# Reshaping a minibinder against the immunity protein Imm1

The target, Imm1 from Saccharothrix (possibly one domain of it): MRFTAGWTVHLPDSHRDGGEVRTIATAADVDALVVELGKDASEVAWIHHADRPLIPAPFTGEPGPDHILNAGIAYGYGYLGYLDPDHDFHHPVGDPASPVYHSDSEEFDAGSGIPVETLTSALKEFLATAQRPTCVDWTPASP

The starting design, a 63-residue minibinder: MLTDEEYEELVRELISEYIGPGIEPTPQELELAVEFLKENGKEEPTKRNMRKVERYLAMKLRR

This is the structural model for those sequences.
Amino acid sequence: MRFTAGWTVHLPDSHRDGGEVRTIATAADVDALVVELGKDASEVAWIHHADRPLIPAPFTGEPGPDHILNAGIAYGYGYLGYLDPDHDFHHPVGDPASPVYHSDSEEFDAGSGIPVETLTSALKEFLATAQRPTCVDWTPASP
Amino acid sequence: MLTDEEYEELVRELISEYIGPGIEPTPQELELAVEFLKENGKEEPTKRNMRKVERYLAMKLRR
């Protein structure tokens, strides 16, 4: 069981942003990932589970993931986005007070923010199952 | 309001911007991309829509 997480990190004294990539294999690795995503300089992660099949990408035909899992932390909330062959793009039903989160590569609906500990639990479930986490309720994401 | 032809041409241009020059969508890919965007209420799609389109198509074409 493992997934990769990739995200942009903004470096204060750099002419370039840094890219981070982590292989996550254990629950402790998820805890460490969540710490990194909680830093102000971190943008949303794109997460791909190694146990899910690869499928031909549209347009190019190159092998690519059959799913999307986005995970980020902003405003004290966790944000998730999920897509696979059985689920159109969805966000959690979260705290109604949570704002829209505009990351560098994705946007998360207002009201979709969840507690950071719930984000952590969702990522641990995804690590274990390679399936959409069941520990949150899901609603269709705004296009 | 865009005509169907104008909409399709805009989507083709956005796909080209997203994936790069020299690669064209197949007729099936273009049709599904247009269908997805219209079903999600996009009267005028933008480049920001294309990452979701790419992933949606990857799943639909696999099936």

The site on Imm1 is mostly loops, including P58 to T60, D84 to F89, H102 to E107 and the chain's end at P143, with strands contributing W46, I68 and L83. The binder starts with its first two helices and their connecting loop around the target's F59, and its third helix along the target's W46, I68 and L83.

All structures and outcomes here are model predictions, and experiments might show something different. Each variant is made from the incumbent, the best design so far, and compared with it.

## I15V

Predicted affinity improves with I15V. Both side chains, in the first helix, rest against the target's F59. Elsewhere, the binder's I23, P25 and E29 lose contacts with F59, while its K42 gains a salt bridge to the target's E107 and its K52 meets the target's W46 and E106. The smaller valine may let the binder settle differently. This variant becomes the incumbent.

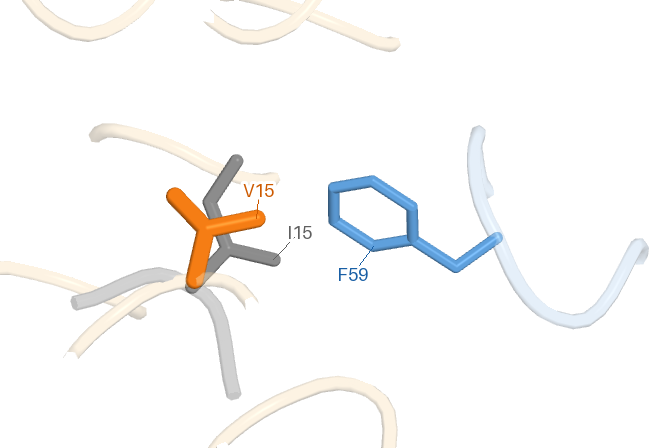
I15V beside the target's F59, with the old side chain gray, the new one orange and target residues blue. Each close-up shows one of several predicted models, with close polar atoms joined by dashes; the discussion ignores those that don't recur across predictions.

## D4E and M50A

With D4E and M50A present, the binder's hold is predicted to tighten greatly. Neither position, in the first and third helices respectively, steadily touches Imm1 before or after. The pose shifts, restoring the contacts of the binder's I23, P25 and E29 with the target's F59, while the K42 salt bridge disappears. The effect is presumably indirect, and neither replacement can be credited alone. Both are carried forward.

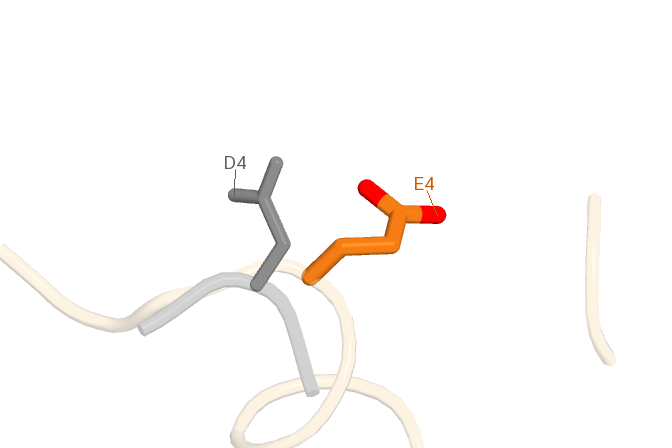
D4E, with the old binder laid onto the new pose and no target residue near enough to draw.

## I23S and A58L

Set against the incumbent, the I23S and A58L variant is expected to bind about equally well. In the binder's first loop, serine only grazes the target's F59, which isoleucine packed against. In the third helix, leucine fills in against the target's P58, I68 and L83, where alanine made little contact. A loss and a gain may cancel, and neither replacement is kept.

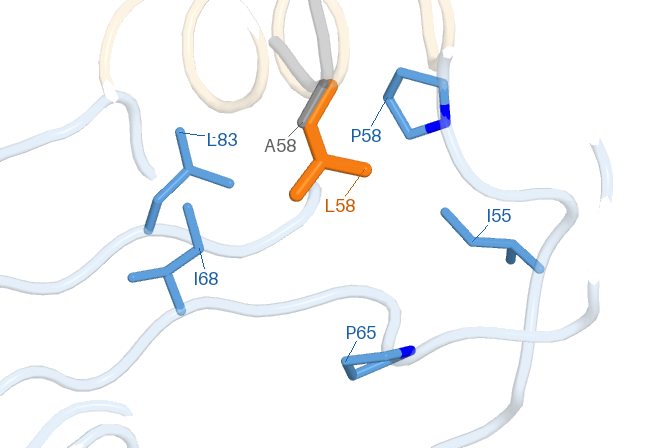
A58L among the target's I55, P58, P65, I68 and L83.

## I19W and E29S

Predicted affinity drops sharply with I19W and E29S. Tryptophan in the first helix keeps contact with the target's F59 and adds T60. Serine in the second helix also touches F59, but lacks glutamate's hydrogen bond to its backbone. The lost bond, the bulky ring or both could be responsible. The incumbent stays.

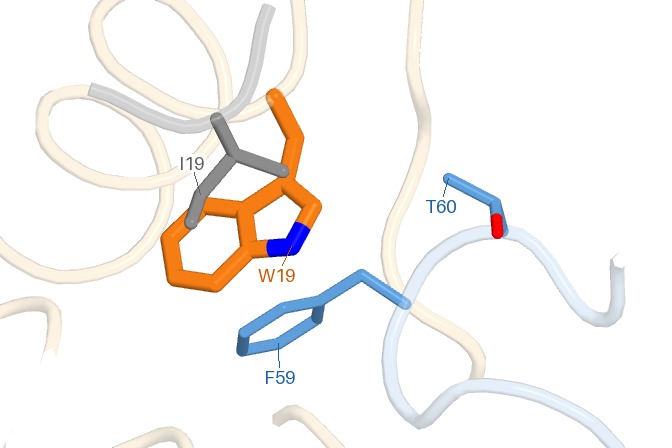
I19W next to the target's F59 and T60.

## I23L and R51Q

Given I23L and R51Q, the modelled hold loosens considerably. Leucine still meets the target's F59. Glutamine, in the third helix, keeps arginine's contact with the target's W46 but not with S105. The pose moves, and the binder loses its E29 hydrogen bond and the contacts of F36 and N40 with the target's P143. These distant losses may matter more than the modest local ones.

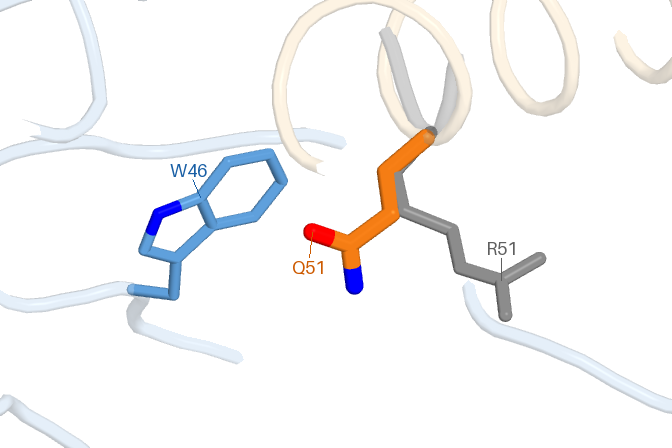
R51Q by the target's W46, with the old binder laid onto the new pose.

## R48Y and R51Y

The R48Y and R51Y variant is predicted to bind far more weakly than the incumbent. The binder's R48, in the third helix, lay along the target's H102, S105 and E106 and hydrogen-bonded to the S103 backbone. Tyrosine there touches only the target's W46 and S105. The binder's Y51 finds the target's W46 and I68 and hydrogen-bonds to its H48, but the pose shifts, again costing the E29 bond and contacts with the target's P143. The new aromatic contacts apparently cannot compensate.

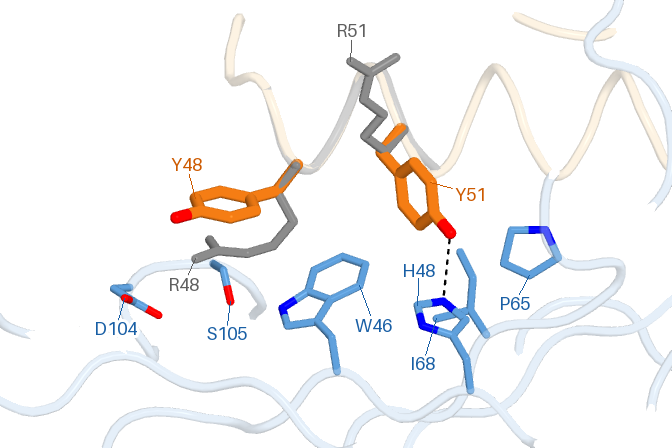
R48Y and R51Y near the target's W46, H48, P65, I68, D104 and S105, with the old binder laid onto the new pose.

## R48E and R62L

Computed affinity falls with R48E and R62L. Glutamate hydrogen-bonds to the target's H102 but puts negative charge near its E107. At the binder's tail, leucine touches the target's I55 and P85, giving up arginine's salt bridge to D88 and hydrogen bonds to the D84 and P85 backbone. Both replacements remove positive charge facing acidic loops, a plausible reason for the decline.

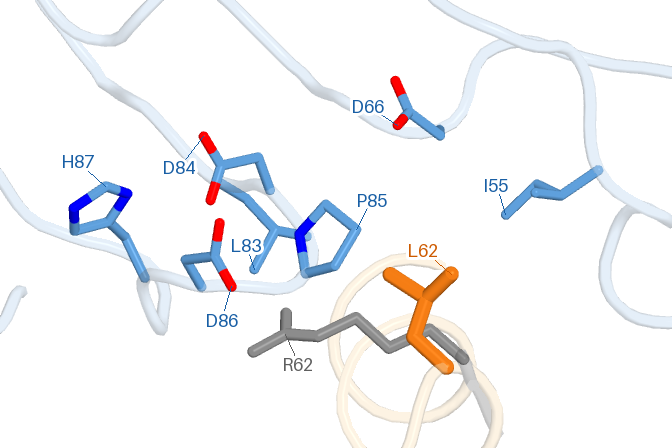
R62L beside the target's I55, D66, L83 and D84 to H87.

## E29N and F36M

With E29N and F36M in place, the hold is expected to loosen greatly. No reliable pose emerges, so the new contacts are unknown. In the incumbent, these second-helix residues engage different parts of the target, E29 the F59 backbone and F36 the ring of P143. Shorter asparagine may not reach, and flexible methionine may suit proline less well than an aromatic ring does.

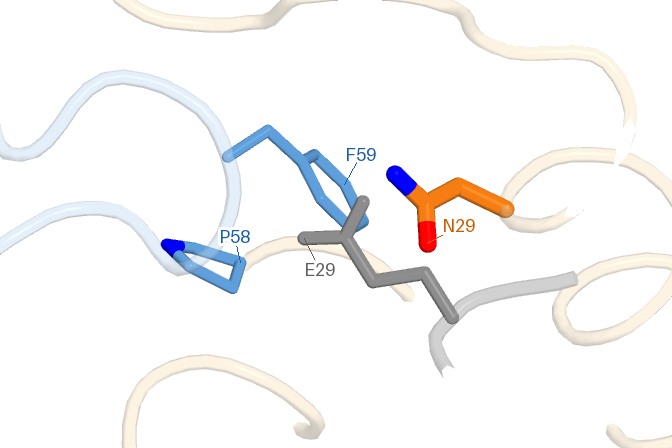
E29N with the target's P58 and F59.

## R48G and E54K

Compared with the incumbent, the R48G and E54K variant binds far more weakly in the prediction. Its placement on Imm1 is uncertain. Glycine removes the side chain that lay along the target's H102 to E106 and may destabilize the third helix. Lysine reverses the charge at a position in that helix that only brushed the target's P58 and F59.

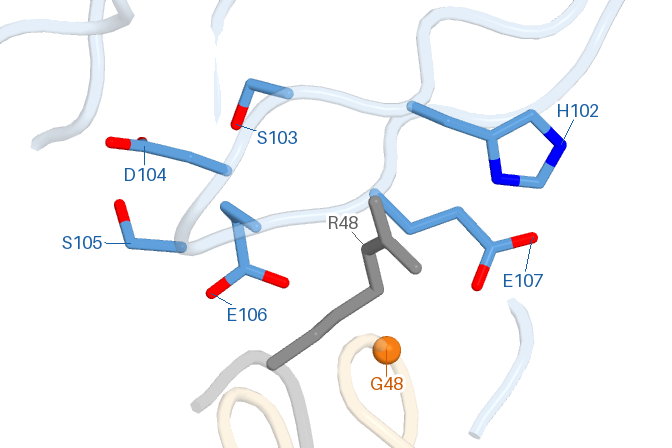
R48G by the target's H102 to E107, with the variant laid onto the earlier design's pose.

## E29D and F36W

Predicted affinity is badly compromised by E29D and F36W, and the pose is too uncertain to read. Aspartate keeps glutamate's charge with less reach toward the target's F59, while tryptophan enlarges the ring that met its P143. Keeping the chemical class is not enough for this pair, perhaps because length and shape matter too.

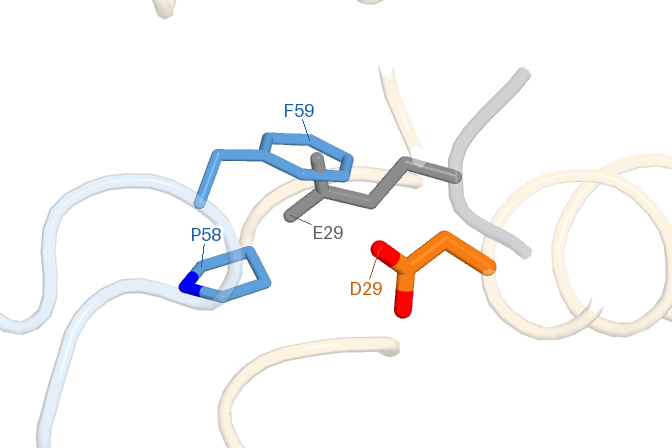
E29D alongside the target's P58 and F59.

## R48M

With R48M alone, the modelled hold becomes much looser. Methionine keeps only the contact with the target's S105, losing H102, E106 and the hydrogen bond to S103. The pose shifts, and the binder's F36 and K42 let go of the target's P143. Methionine is long and flexible too, so arginine's charged, hydrogen-bonding tip is probably what this acidic loop favors. That fits the tyrosine, glutamate and glycine variants as well.

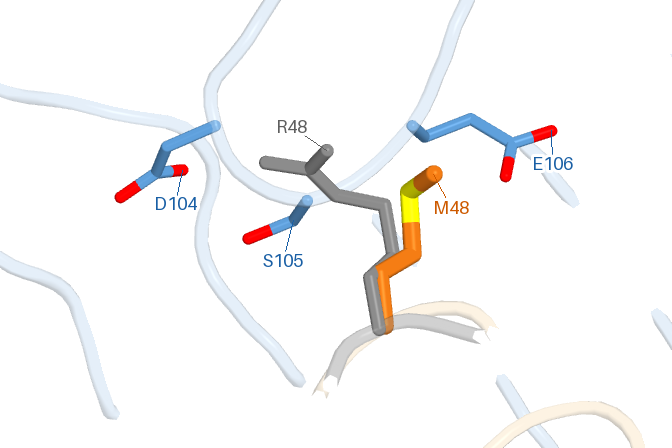
R48M near the target's D104, S105 and E106, with the old binder laid onto the new pose.

## R55N and L57Y

The R55N and L57Y variant is computed to bind much more weakly than the incumbent. In the third helix, R55 lay against the target's I68 and F89 and formed a salt bridge with E106, while L57 nestled against the target's P58 and F59. Asparagine is shorter and neutral, and tyrosine could crowd that loop, but without a dependable pose the cause stays open.

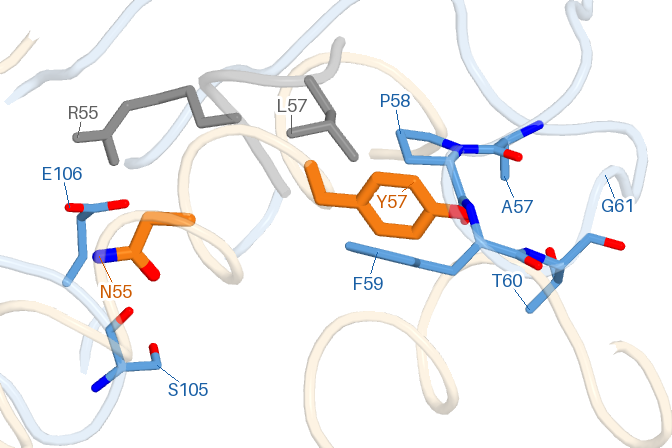
R55N and L57Y with the target's A57 to G61, S105 and E106, the variant laid onto the earlier design's pose.

## V15W and K42V

Expected affinity declines steeply with V15W and K42V, and no trustworthy pose results. Tryptophan adds considerable bulk where valine met the target's F59. In the binder's second loop, valine cannot make lysine's side-chain hydrogen bond to the backbone of the target's P143. Either change could unseat the binder.

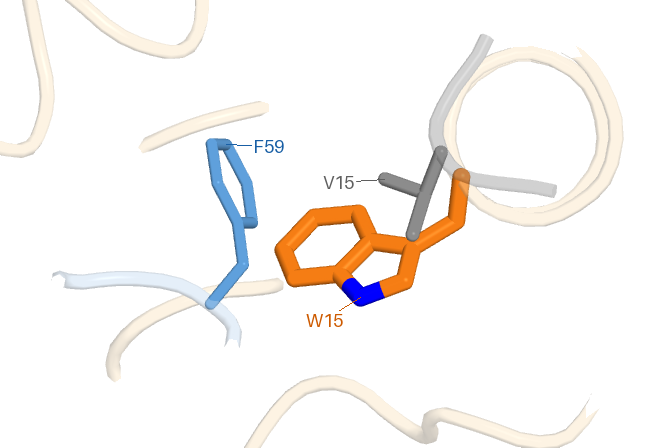
V15W next to the target's F59.

## P25L

When P25L is present, the hold is predicted to loosen. Leucine touches the target's F59 just as proline did, while the binder's K52 and R62 lose contact with the target's P143 and D84, respectively. The local contacts do not explain the result. Proline's rigidity may help shape the binder's loop around F59.

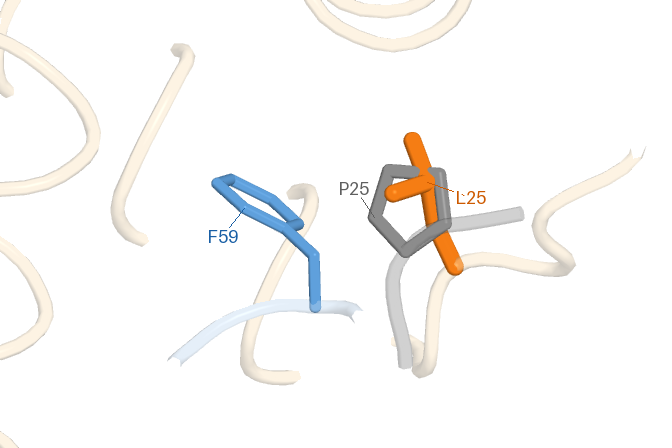
P25L beside the target's F59.

## F36I and N40Q

Against the incumbent, the F36I and N40Q variant is predicted to bind far more weakly. Both original second-helix residues rested on the target's P143. Isoleucine makes no steady contact, and glutamine only skims it. In the shifted pose, the binder's R48 gains salt bridges to the target's E106 and E107 but loses its hydrogen bond to S103. Extra charge pairing seems a poor substitute for the original fit.

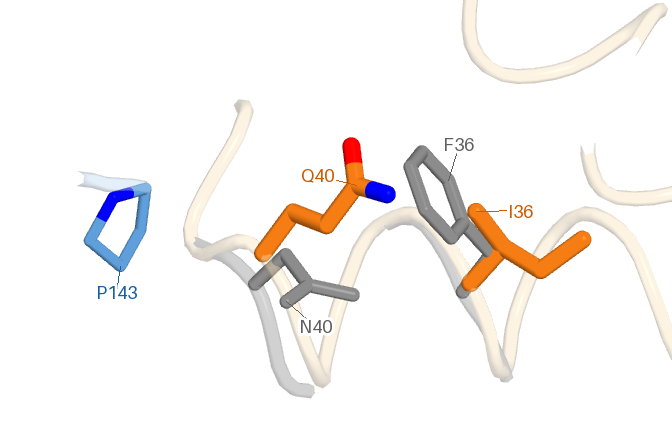
F36I and N40Q by the target's P143, with the old binder laid onto the new pose.

## V15L and K47L

Predicted affinity is essentially unaltered by V15L and K47L. The new leucines keep the old contacts, position 15 with the target's F59 and position 47, in the third helix, with its S105. This suggests that the first has room for leucine and the second can do without a charge. Neither replacement is kept.

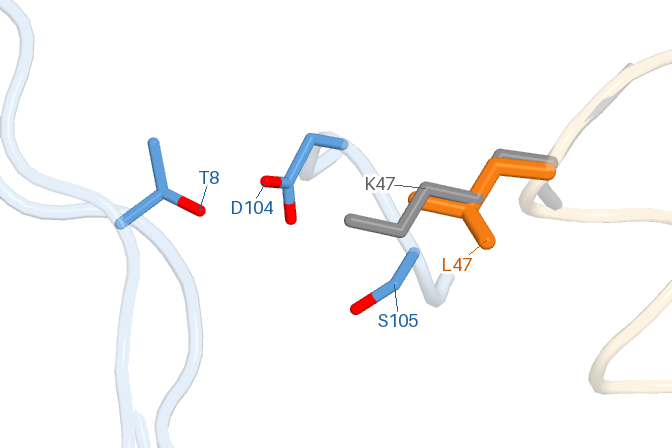
K47L near the target's T8, D104 and S105.

## A33S and A58M

With A33S and A58M, the computed hold tightens. Serine in the second helix just brushes the target's F59, where alanine had no steady contact. Methionine reaches the target's P58, H67, I68 and L83, and the binder's R48 gains a salt bridge to the target's E107. Flexible methionine may fill this largely hydrophobic patch well, though both it and the earlier leucine came with another replacement, so credit is uncertain. This variant becomes the incumbent.

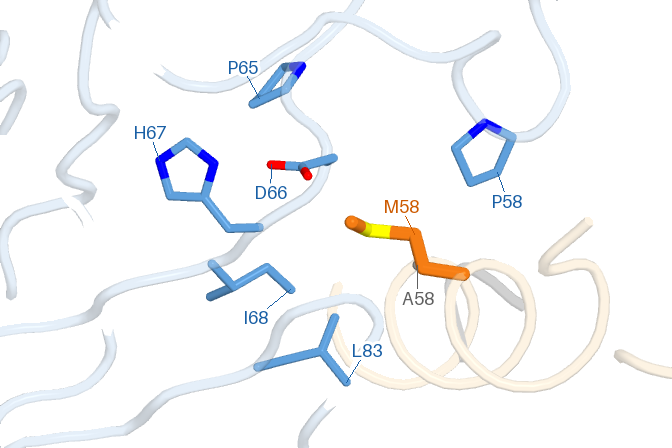
A58M among the target's P58, P65, D66, H67, I68 and L83.

## K42R and R55S

The K42R and R55S variant and the new incumbent are expected to bind about the same. Arginine keeps the hydrogen bond to the target's P143 and adds a salt bridge to E107. Serine gives up the old salt bridge to the target's E106 and only grazes I68 and L83. The binder's K47 and K52 now pair with the target's D104 and E106, respectively, so neighboring charges may cover the loss. The incumbent stays.

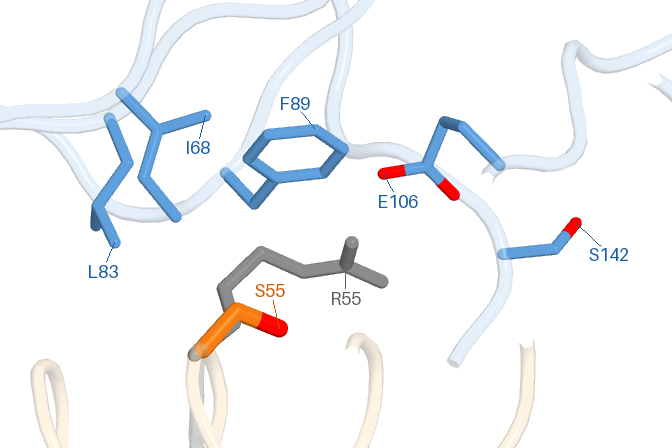
R55S with the target's I68, L83, F89, E106 and S142.

## R51T and R62Y

Modelled affinity changes little with R51T and R62Y. Threonine keeps contact with the target's W46 and hydrogen-bonds to the S105 backbone. Tyrosine trades arginine's bonds to the target's P85 and D88 for contacts with I55 and P56, while the binder's R63 takes over the salt bridge to D88. That handover may explain the tolerance. Neither replacement is carried forward.

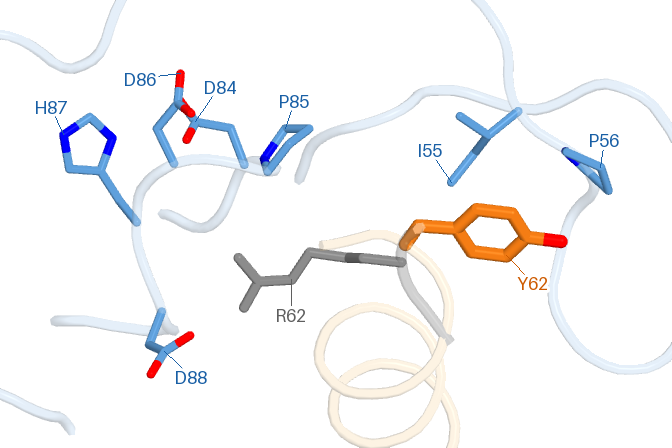
R62Y near the target's I55, P56 and D84 to D88.

## What Imm1 wants from a binder

The best design overall carries D4E, I15V, A33S, M50A and A58M. It has a confidently modelled interface and is predicted to bind far better than the start.

Its sequence: MLTEEEYEELVRELVSEYIGPGIEPTPQELELSVEFLKENGKEEPTKRNARKVERYLMMKLRR

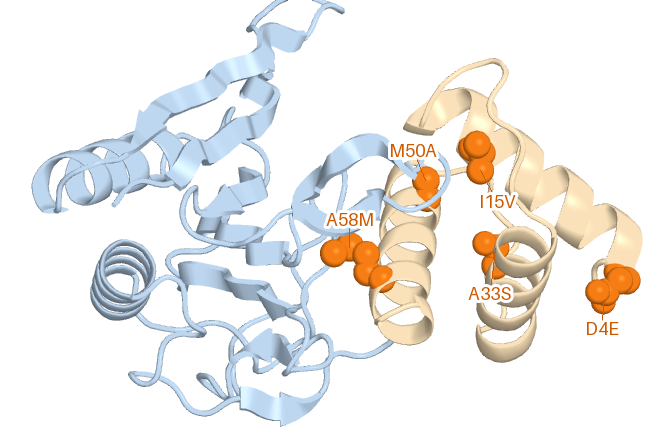
The final complex, with the target pale blue, the binder pale orange and side chains that differ from the start as orange spheres.

The predictions favor a close, mostly aliphatic cradle for the target's F59, built from the binder's V15, I19, I23, P25, V53 and L57, with E29 reaching the F59 backbone. Proline is preferred to leucine at 25. Every variant that shortens E29 or puts a large aromatic at 15, 19 or 57 fares much worse, though each carries another replacement.

At the target's P143, they favor keeping the binder's F36 and N40, with lysine or arginine at 42. For the patch around the target's P58, I68 and L83, they lean toward a long, flexible hydrophobic side chain at binder position 58, such as methionine.

The target's acidic loop from H102 to E107 appears to want arginine at binder position 48, where every replacement tried accompanies weaker predicted binding. The binder's K47, R51, R55 and R62 can each go in some combinations, in the last two cases with other basic residues taking up their salt bridges. Finally, the predictions favor keeping E4 and A50, which together bring a large gain without steadily touching Imm1, and they warn against new contacts that come at the cost of the fit around the target's F59 and P143.